Researcher: How does this 83-residue minibinder sit on human prostate and testis expressed protein 2?

Target: TEIMCYECKKYHLGLCYGVMTSCSLKHKQSCAVENFYILTRKGQSMYHYSKLSCMTSCEDINFLGFTKRVELICCDHSNYCNLPEGV

Starting binder: MEEIERELEEILEEMARKWGGNSERAKSLLVFMFDMLLEEGASPETMREFLREIREALNAPSSDAFIARARRIQENFLRRLRQ

This is the structural model for those sequences.
Amino acid sequence: TEIMCYECKKYHLGLCYGVMTSCSLKHKQSCAVENFYILTRKGQSMYHYSKLSCMTSCEDINFLGFTKRVELICCDHSNYCNLPEGV
Amino acid sequence: MEEIERELEEILEEMARKWGGNSERAKSLLVFMFDMLLEEGASPETMREFLREIREALNAPSSDAFIARARRIQENFLRRLRQ
């Protein structure tokens, strides 16, 4: 019995822009959601979109860049656990 | 393109004035759609048409109603670009 995850290149407000598929976890993988944020001119983070995938060596991390921020969230406790909750 | 980006920001500010904290999803959607159309190769003129239709959709009674209208607008523009 293998854990299945959602796979979607661009997920936004409940819709996948592209094809929503699934993937099964392979060695050292977790279900992942990457939440992409952009910085406004006022310096606030604004949610942009999410990517859903099976990810090798996934860790719960926030990456901060000059104009963008990425939040990575990992899970492997149940099938399709990588469904994003609001911003 | 600078003028078009300025118009986008004016619309975002108007959303905040109309719906306050309830505008966050609508603003996120607009920026996402704007960037998607650019990725699909929309011309500056197409982007101006898009923003004009979005500005008309601001007459929606709520931010959720706006979101529904904006999705239909986006579908139409993507179809035109992909013909």
């Amino acid at each position: 019995t293998e854990i299945m995850c959602y796979e979607c290149k661009k997920y936004h407000l409940g819709l996948c822009y592209g094809v929503m598929t699934s993937c099964s976890l392979k060695h050292k993988q977790s279900c992942a959601v990457e939440n992409f944020y952009i910085l406004t001119r006022k310096g606030q983070s604004m949610y942009h979109y999410s990517k859903l995938s099976c990810m090798t060596s996934c860790e719960d991390i926030n990456f901060l860049g000059f104009t963008k921020r990425v939040e990575l969230i990992c899970c492997d406790h149940s099938n399709y656990c990588n469904l994003p909750e609001g911003v | 393109m600078e003028e078009i980006e300025r118009e986008l920001e004016e619309i975002l500010e108007e959303m905040a004035r109309k719906w306050g904290g309830n505008s966050e999803r609508a603003k996120s959607l607009l920026v996402f759609m704007f960037d998607m159309l650019l990725e699909e190769g929309a011309s500056p003129e197409t982007m101006r048409e898009f923003l004009r239709e979005i500005r008309e959709a601001l007459n929606a009674p709520s931010s959720d109603a706006f979101i529904a209208r904006a999705r239909r607008i986006q579908e139409n523009f993507l179809r035109r670009l992909r013909q």

Modeller: The structures are predicted, and every binding outcome is inferred from them, not measured. The binder's second helix supplies most contacts. Its Phe32 lies among target Lys10, His12, Tyr17, His48 and Tyr49, its Ser28 hydrogen-bonds to target His12 and the Tyr47 backbone, and its Asp35 to target His48. The first and fourth helices also reach the target. Each mutant is compared with its parent, the best design so far.

Researcher: Binder Met36, in the second helix, rests on target Tyr17. If we changed methionine 36 to tryptophan, would binding suffer?

Modeller: Yes, predicted binding suffers, so methionine stays. Tryptophan reaches target Lys10 as well, but binder Leu29 loses target Leu13 and binder Phe32 loses target His48. The bulky ring may unsettle its neighbours.

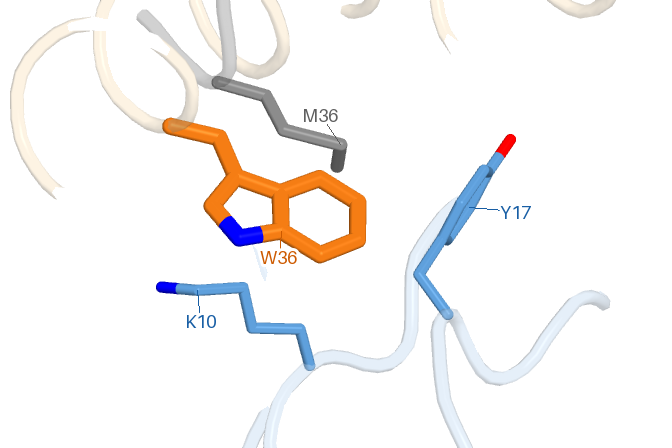
Methionine 36 to tryptophan, with the old side chain gray, the new one orange, and target Lys10 and Tyr17 blue. In every panel, a dashed line is a polar contact in that particular model; the text follows the consensus of the predictions, so the two can differ.

Researcher: In the fourth helix, binder Arg71 touches target Leu15 and hydrogen-bonds to the Leu13 backbone. Good or bad for binding: arginine 71 to glutamine?

Modeller: Good, by prediction, and this becomes the parent. Glutamine keeps the Leu15 contact without the hydrogen bond, while binder Ile67 gains target Leu13. A shorter, neutral side chain may let the helix settle against this loop.

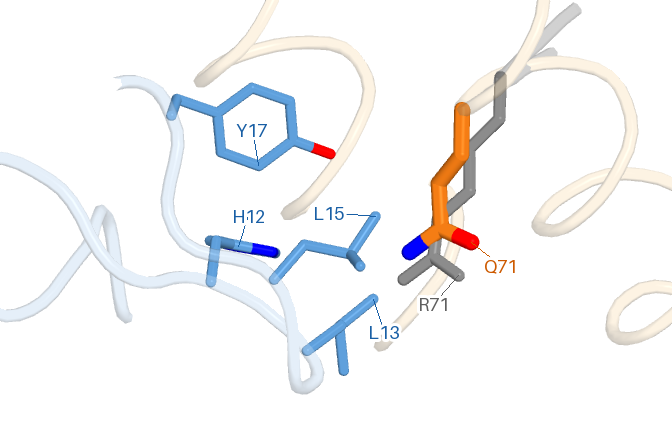
Arginine 71 to glutamine, with target His12, Leu13, Leu15 and Tyr17.

Researcher: Binder Lys27 and Met33 make no lasting target contact. Should a mutant with lysine 27 to glutamate and methionine 33 to glutamine bind worse than the parent?

Modeller: No, it is predicted to bind about the same, and the parent stays. Glu27 only grazes target Met46, and Gln33 target Tyr17, perhaps too lightly to matter.

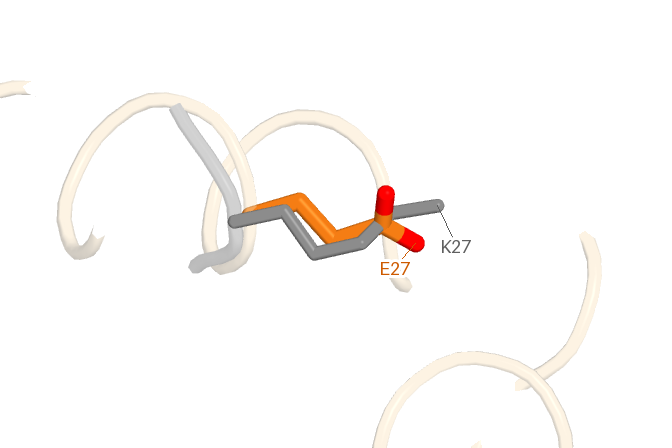
Lysine 27 to glutamate, with no target residue near enough to draw.

Researcher: Binder Leu29 lies against target His12 and Leu13. Would changing leucine 29 to glutamate hurt binding?

Modeller: Yes, predicted binding is far worse, so leucine stays. No reliable arrangement of the complex emerges. A likely reason is the cost of burying a charge where a hydrophobic side chain sat.

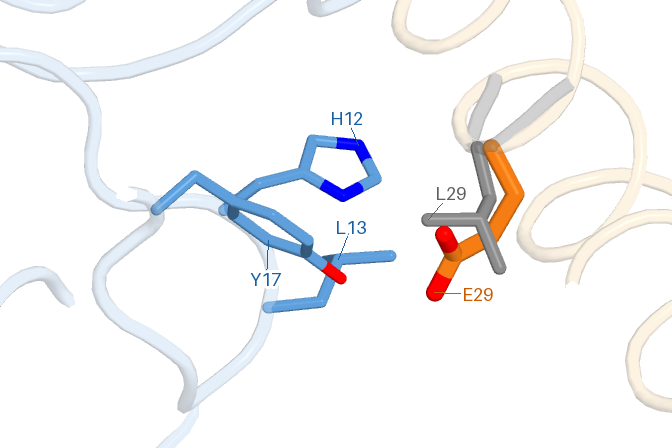
Leucine 29 to glutamate, with target His12, Leu13 and Tyr17.

Researcher: Binder Arg25 brushes target Leu13, and binder Gln74 rests on target Tyr17. Good or bad: arginine 25 to lysine with glutamine 74 to glycine?

Modeller: Good, in the prediction, and both carry forward. Lys25 settles on Leu13, which binder Leu29 releases. Gly74 has no stable contact, and binder Met33 now meets Tyr17. Removing a side chain may make room around that ring, but neither replacement can be credited alone.

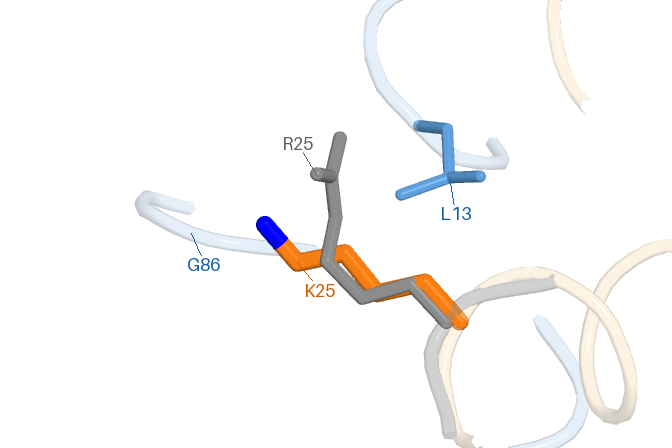
Arginine 25 to lysine, with target Leu13 and Gly86.

Researcher: Binder Glu9 forms a salt bridge with target Arg41, binder Phe32 fills its largely aromatic site, and binder Gln71 touches target Leu15. Should combining glutamate 9 to glutamine, phenylalanine 32 to tyrosine and glutamine 71 to valine weaken binding?

Modeller: Yes, it is predicted to be far worse, with no dependable placement, and the parent stays. The added hydroxyl may not fit that crowded site, though the lost charge or the valine could also be responsible.

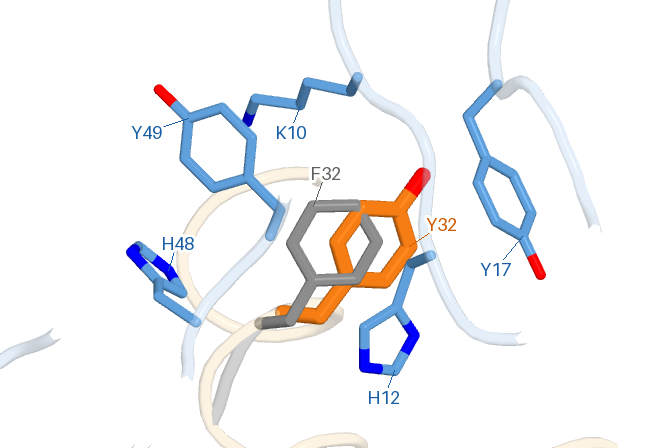
Phenylalanine 32 to tyrosine, with target Lys10, His12, Tyr17, His48 and Tyr49.

Researcher: Binder Glu39 makes a salt bridge to target Lys10, while binder Glu75 skims target Leu15 and Tyr17. With glutamate 39 to glutamine and glutamate 75 to tryptophan, would binding suffer?

Modeller: No, predicted binding holds steady, and neither is kept. Gln39 hydrogen-bonds to Lys10 and Trp75 lies on target Cys16 and Tyr17, but binder Asp35 loses target His48. Gains and losses may cancel.

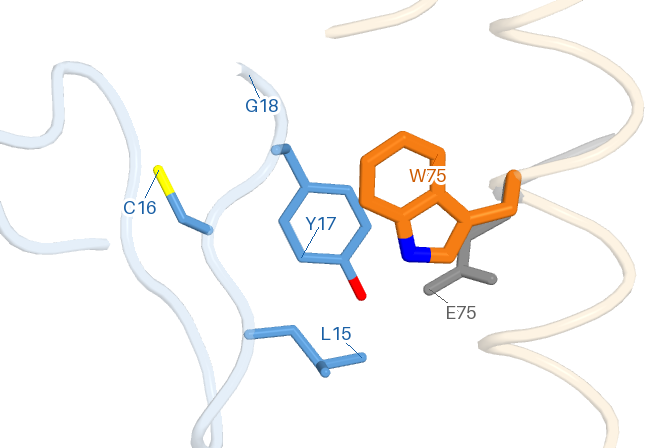
Glutamate 75 to tryptophan, with target Leu15, Cys16, Tyr17 and Gly18.

Researcher: Binder Lys25 and Gln71 touch target Leu13 and Leu15, respectively. Good or bad: lysine 25 to phenylalanine with glutamine 71 to tyrosine?

Modeller: Bad, with a large predicted loss, so both are dropped. The binder finds no convincing position. Either ring might crowd the target loop, but there are no contacts to confirm that.

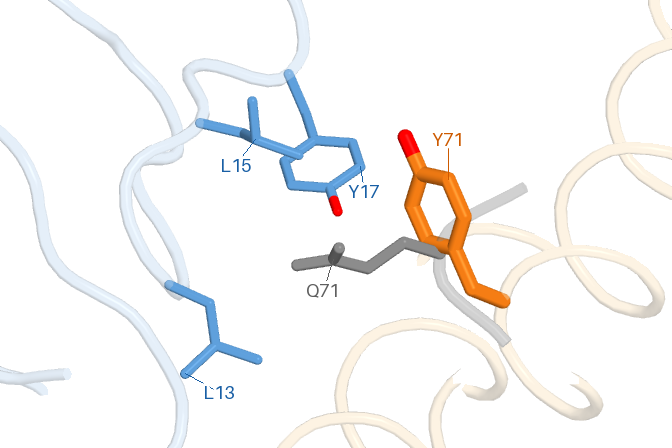
Glutamine 71 to tyrosine, with target Leu13, Leu15 and Tyr17.

Researcher: Binder Lys27 has no regular target partner. Should the lysine 27 to isoleucine mutant bind worse than the parent?

Modeller: No, about the same is expected, and lysine stays. Isoleucine only brushes target Met46, suggesting a peripheral position. A new hydrogen bond from binder Arg82 to the target's Tyr17 backbone brings no evident benefit.

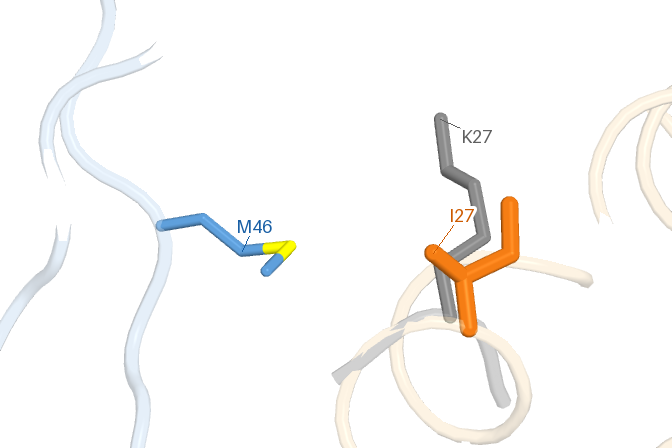
Lysine 27 to isoleucine, with target Met46.

Researcher: Binder Gln71 sits against target Leu15. Would binding suffer from glutamine 71 to valine alone?

Modeller: Yes, modelled binding weakens, so glutamine stays. Valine makes only glancing contact with target Leu15 and Tyr17. It is probably too short, and its branching is less suited to a helix.

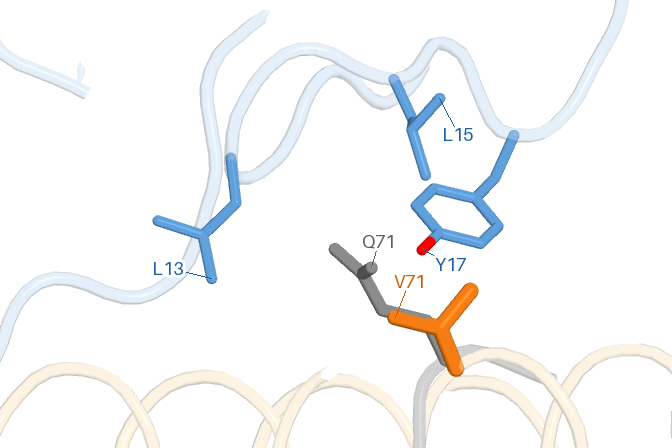
Glutamine 71 to valine, with target Leu13, Leu15 and Tyr17.

Researcher: Binder Glu24 has no lasting contact, while binder Leu29 and Gln71 touch target His12 and Leu15, respectively. Good or bad: glutamate 24 to aspartate, leucine 29 to glutamine and glutamine 71 to arginine?

Modeller: Bad, by prediction, and none is kept. Asp24 stays free, Gln29 touches target His12 and Leu13, and Arg71 regains its backbone hydrogen bond. However, binder Phe32 and Asp35 no longer press against target His48. The earlier single replacements cast suspicion on both 29 and 71.

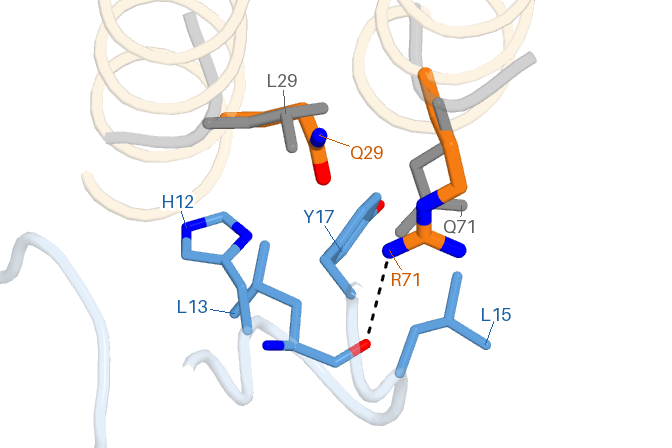
Glutamine 71 to arginine and leucine 29 to glutamine, with target His12, Leu13, Leu15 and Tyr17.

Researcher: With binder Leu29 resting on target His12, should leucine 29 to methionine give weaker binding than the parent?

Modeller: Yes, it is predicted to be weaker, so leucine remains. Methionine touches target His12 and Leu13, but packing is lost between binder Asp35 and target His48, and between binder Gln71 and target Leu15. Shape seems to matter here as well as hydrophobicity.

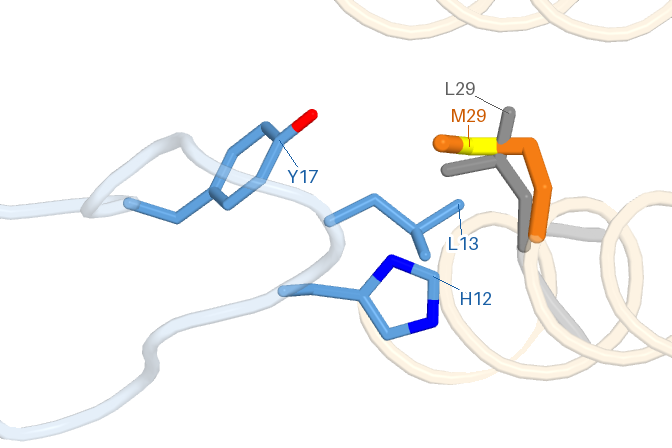
Leucine 29 to methionine, with target His12, Leu13 and Tyr17.

Researcher: Binder Met33 now lies against target Tyr17. If we changed methionine 33 to glutamine, would binding suffer?

Modeller: No, predicted binding improves slightly, making this the parent. Glutamine keeps the contact and adds a hydrogen bond to Tyr17, while binder Glu75 settles on target Leu15. The amide plausibly suits tyrosine's partly polar character. Its earlier appearance brought no gain, but that was alongside Glu27, in a binder whose Gln74 had yet to be replaced.

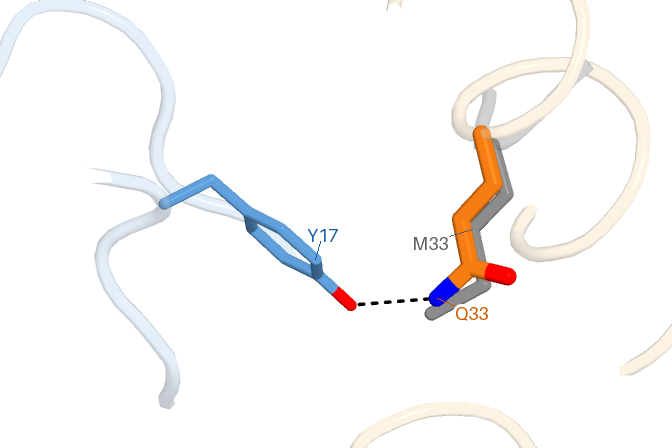
Methionine 33 to glutamine, with target Tyr17.

Researcher: Binder Glu75 touches target Leu15 and Tyr17, while binder Lys27 and Asn76 have no stable contacts. Good or bad: lysine 27 to glutamate, glutamate 75 to leucine and asparagine 76 to arginine?

Modeller: Good, though the predicted gain is slight, and all carry forward. Leu75 rests on Tyr17, Glu27 grazes target Met46, and Arg76 has no consistent partner. Leucine may suit the ring better than a charge does, but its contribution isn't isolated.

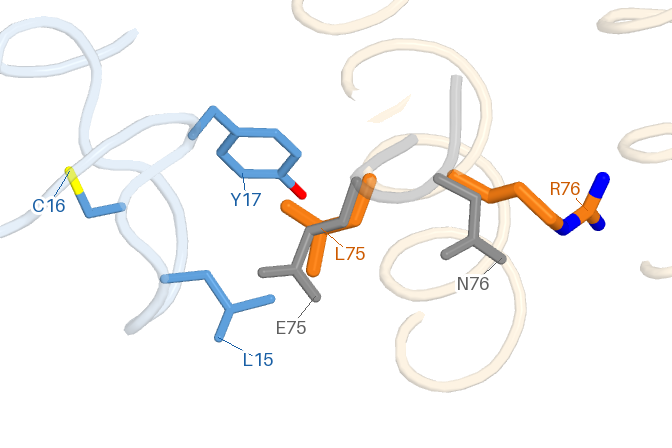
Glutamate 75 to leucine and asparagine 76 to arginine, with target Leu15, Cys16 and Tyr17.

Researcher: Binder Lys25 leans on target Leu13. Should the lysine 25 to glutamate mutant bind worse than the parent?

Modeller: No, computed binding is about the same, and lysine stays. Glutamate also touches Leu13, suggesting that the contact uses the side chain's carbons, whatever the charge.

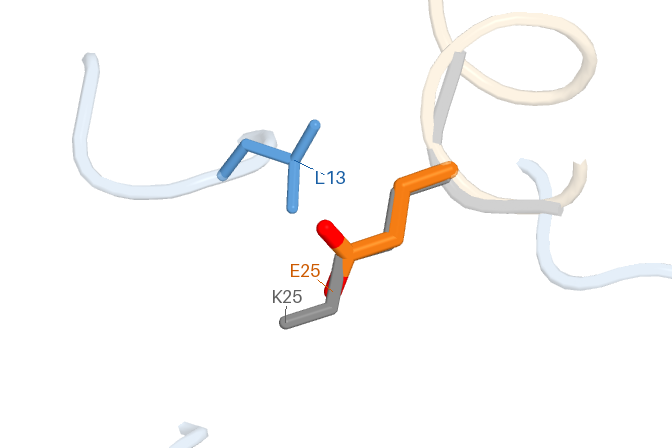
Lysine 25 to glutamate, with target Leu13.

Researcher: At that same contact with target Leu13, would lysine 25 to leucine hurt binding?

Modeller: No, it is expected to hold steady, and the parent stays. Leucine keeps the contact, while binder Met36 loses one with target Lys10. Extra hydrophobicity here apparently buys nothing.

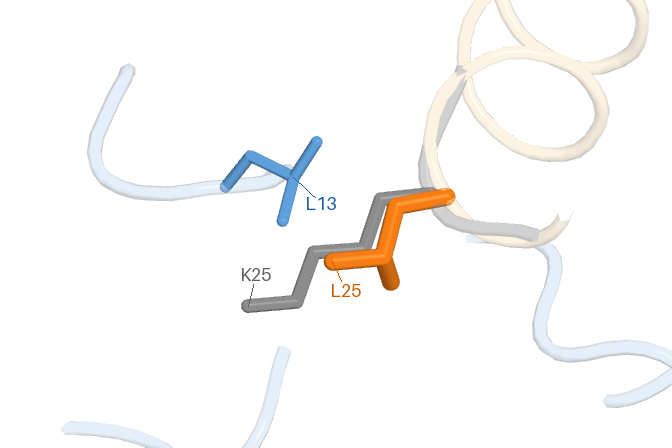
Lysine 25 to leucine, with target Leu13.

Researcher: Binder Thr46, in the third helix, makes no sustained target contact. Good or bad: threonine 46 to glutamate?

Modeller: Neither, by prediction, so threonine stays. Binder Met36 again loses target Lys10, but glutamate itself is away from the interface, which probably explains the indifference.

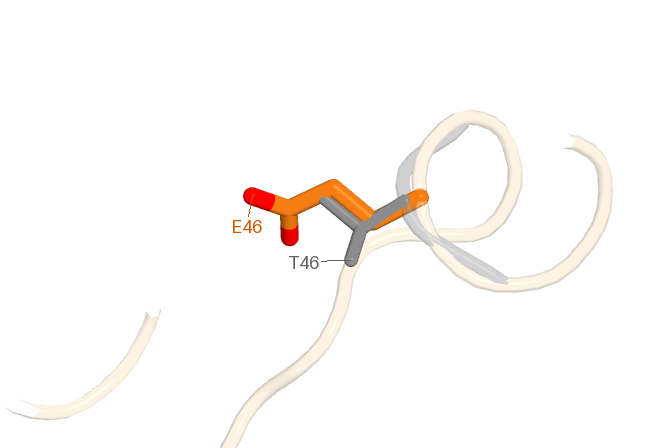
Threonine 46 to glutamate, with no target residue near enough to draw.

Researcher: Binder Glu9 has its salt bridge with target Arg41, and binder Val31 touches target Met46. Should glutamate 9 to tyrosine with valine 31 to leucine weaken binding?

Modeller: No, predicted binding roughly matches the parent, which stays. Tyr9 lies against Arg41, Leu31 shifts to target Ile38, and binder Ile67 loses target Leu13. The new packing may compensate for the salt bridge.

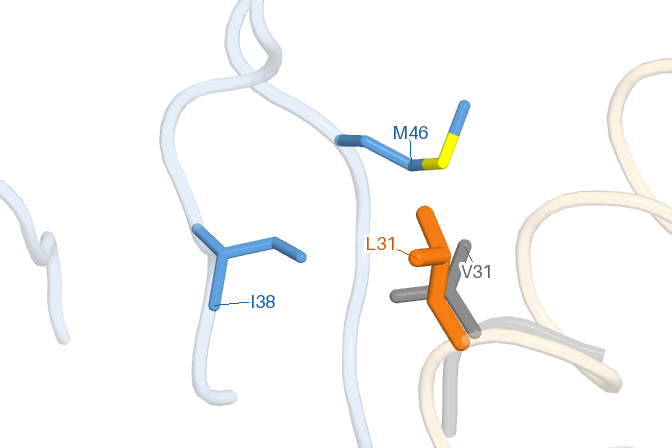
Valine 31 to leucine, with target Ile38 and Met46.

Researcher: Which design is best overall?

Modeller: The current parent, carrying Lys25, Glu27, Gln33, Gln71, Gly74, Leu75 and Arg76. It is predicted to bind far better than the start, with a confidently modelled interface.

Final binder: MEEIERELEEILEEMARKWGGNSEKAESLLVFQFDMLLEEGASPETMREFLREIREALNAPSSDAFIARAQRIGLRFLRRLRQ

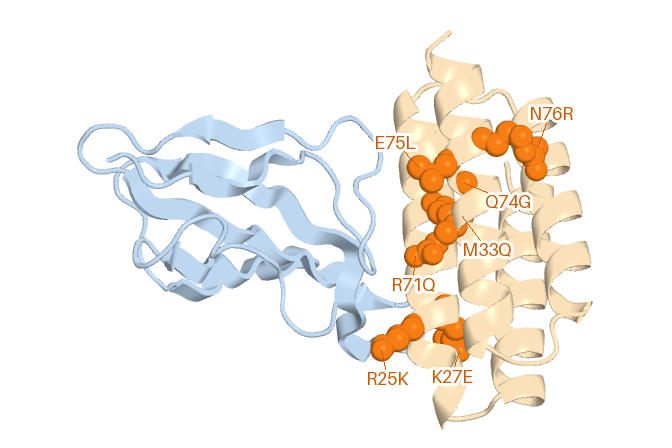
The final complex, with the target pale blue, the binder pale orange, and side chains that differ from the start as orange spheres.

Researcher: What does this target want from a binder?

Modeller: The predictions favor a helix placing Phe32 among the target's rings and Lys10, with Leu29 against target His12 and Met36 against target Lys10 and Tyr17. Binder Ser28, Asp35 and Glu39 supply polar links, though none is tested alone.

Around target Tyr17, they favor a hydrogen-bonding glutamine at binder position 33, in a design that also sets Leu75 and Leu78 against the ring. At binder position 71, glutamine beats arginine and valine, and in the final model it touches target Leu15 and hydrogen-bonds to the Leu13 backbone. Binder positions 25, 27 and 46 tolerate the single replacements tried.

The predictions argue against glutamate or methionine at 29 and tryptophan at 36. Tyrosine at 32 or 71 and phenylalanine at 25 also deserve caution, although their large predicted losses come only in combined mutants.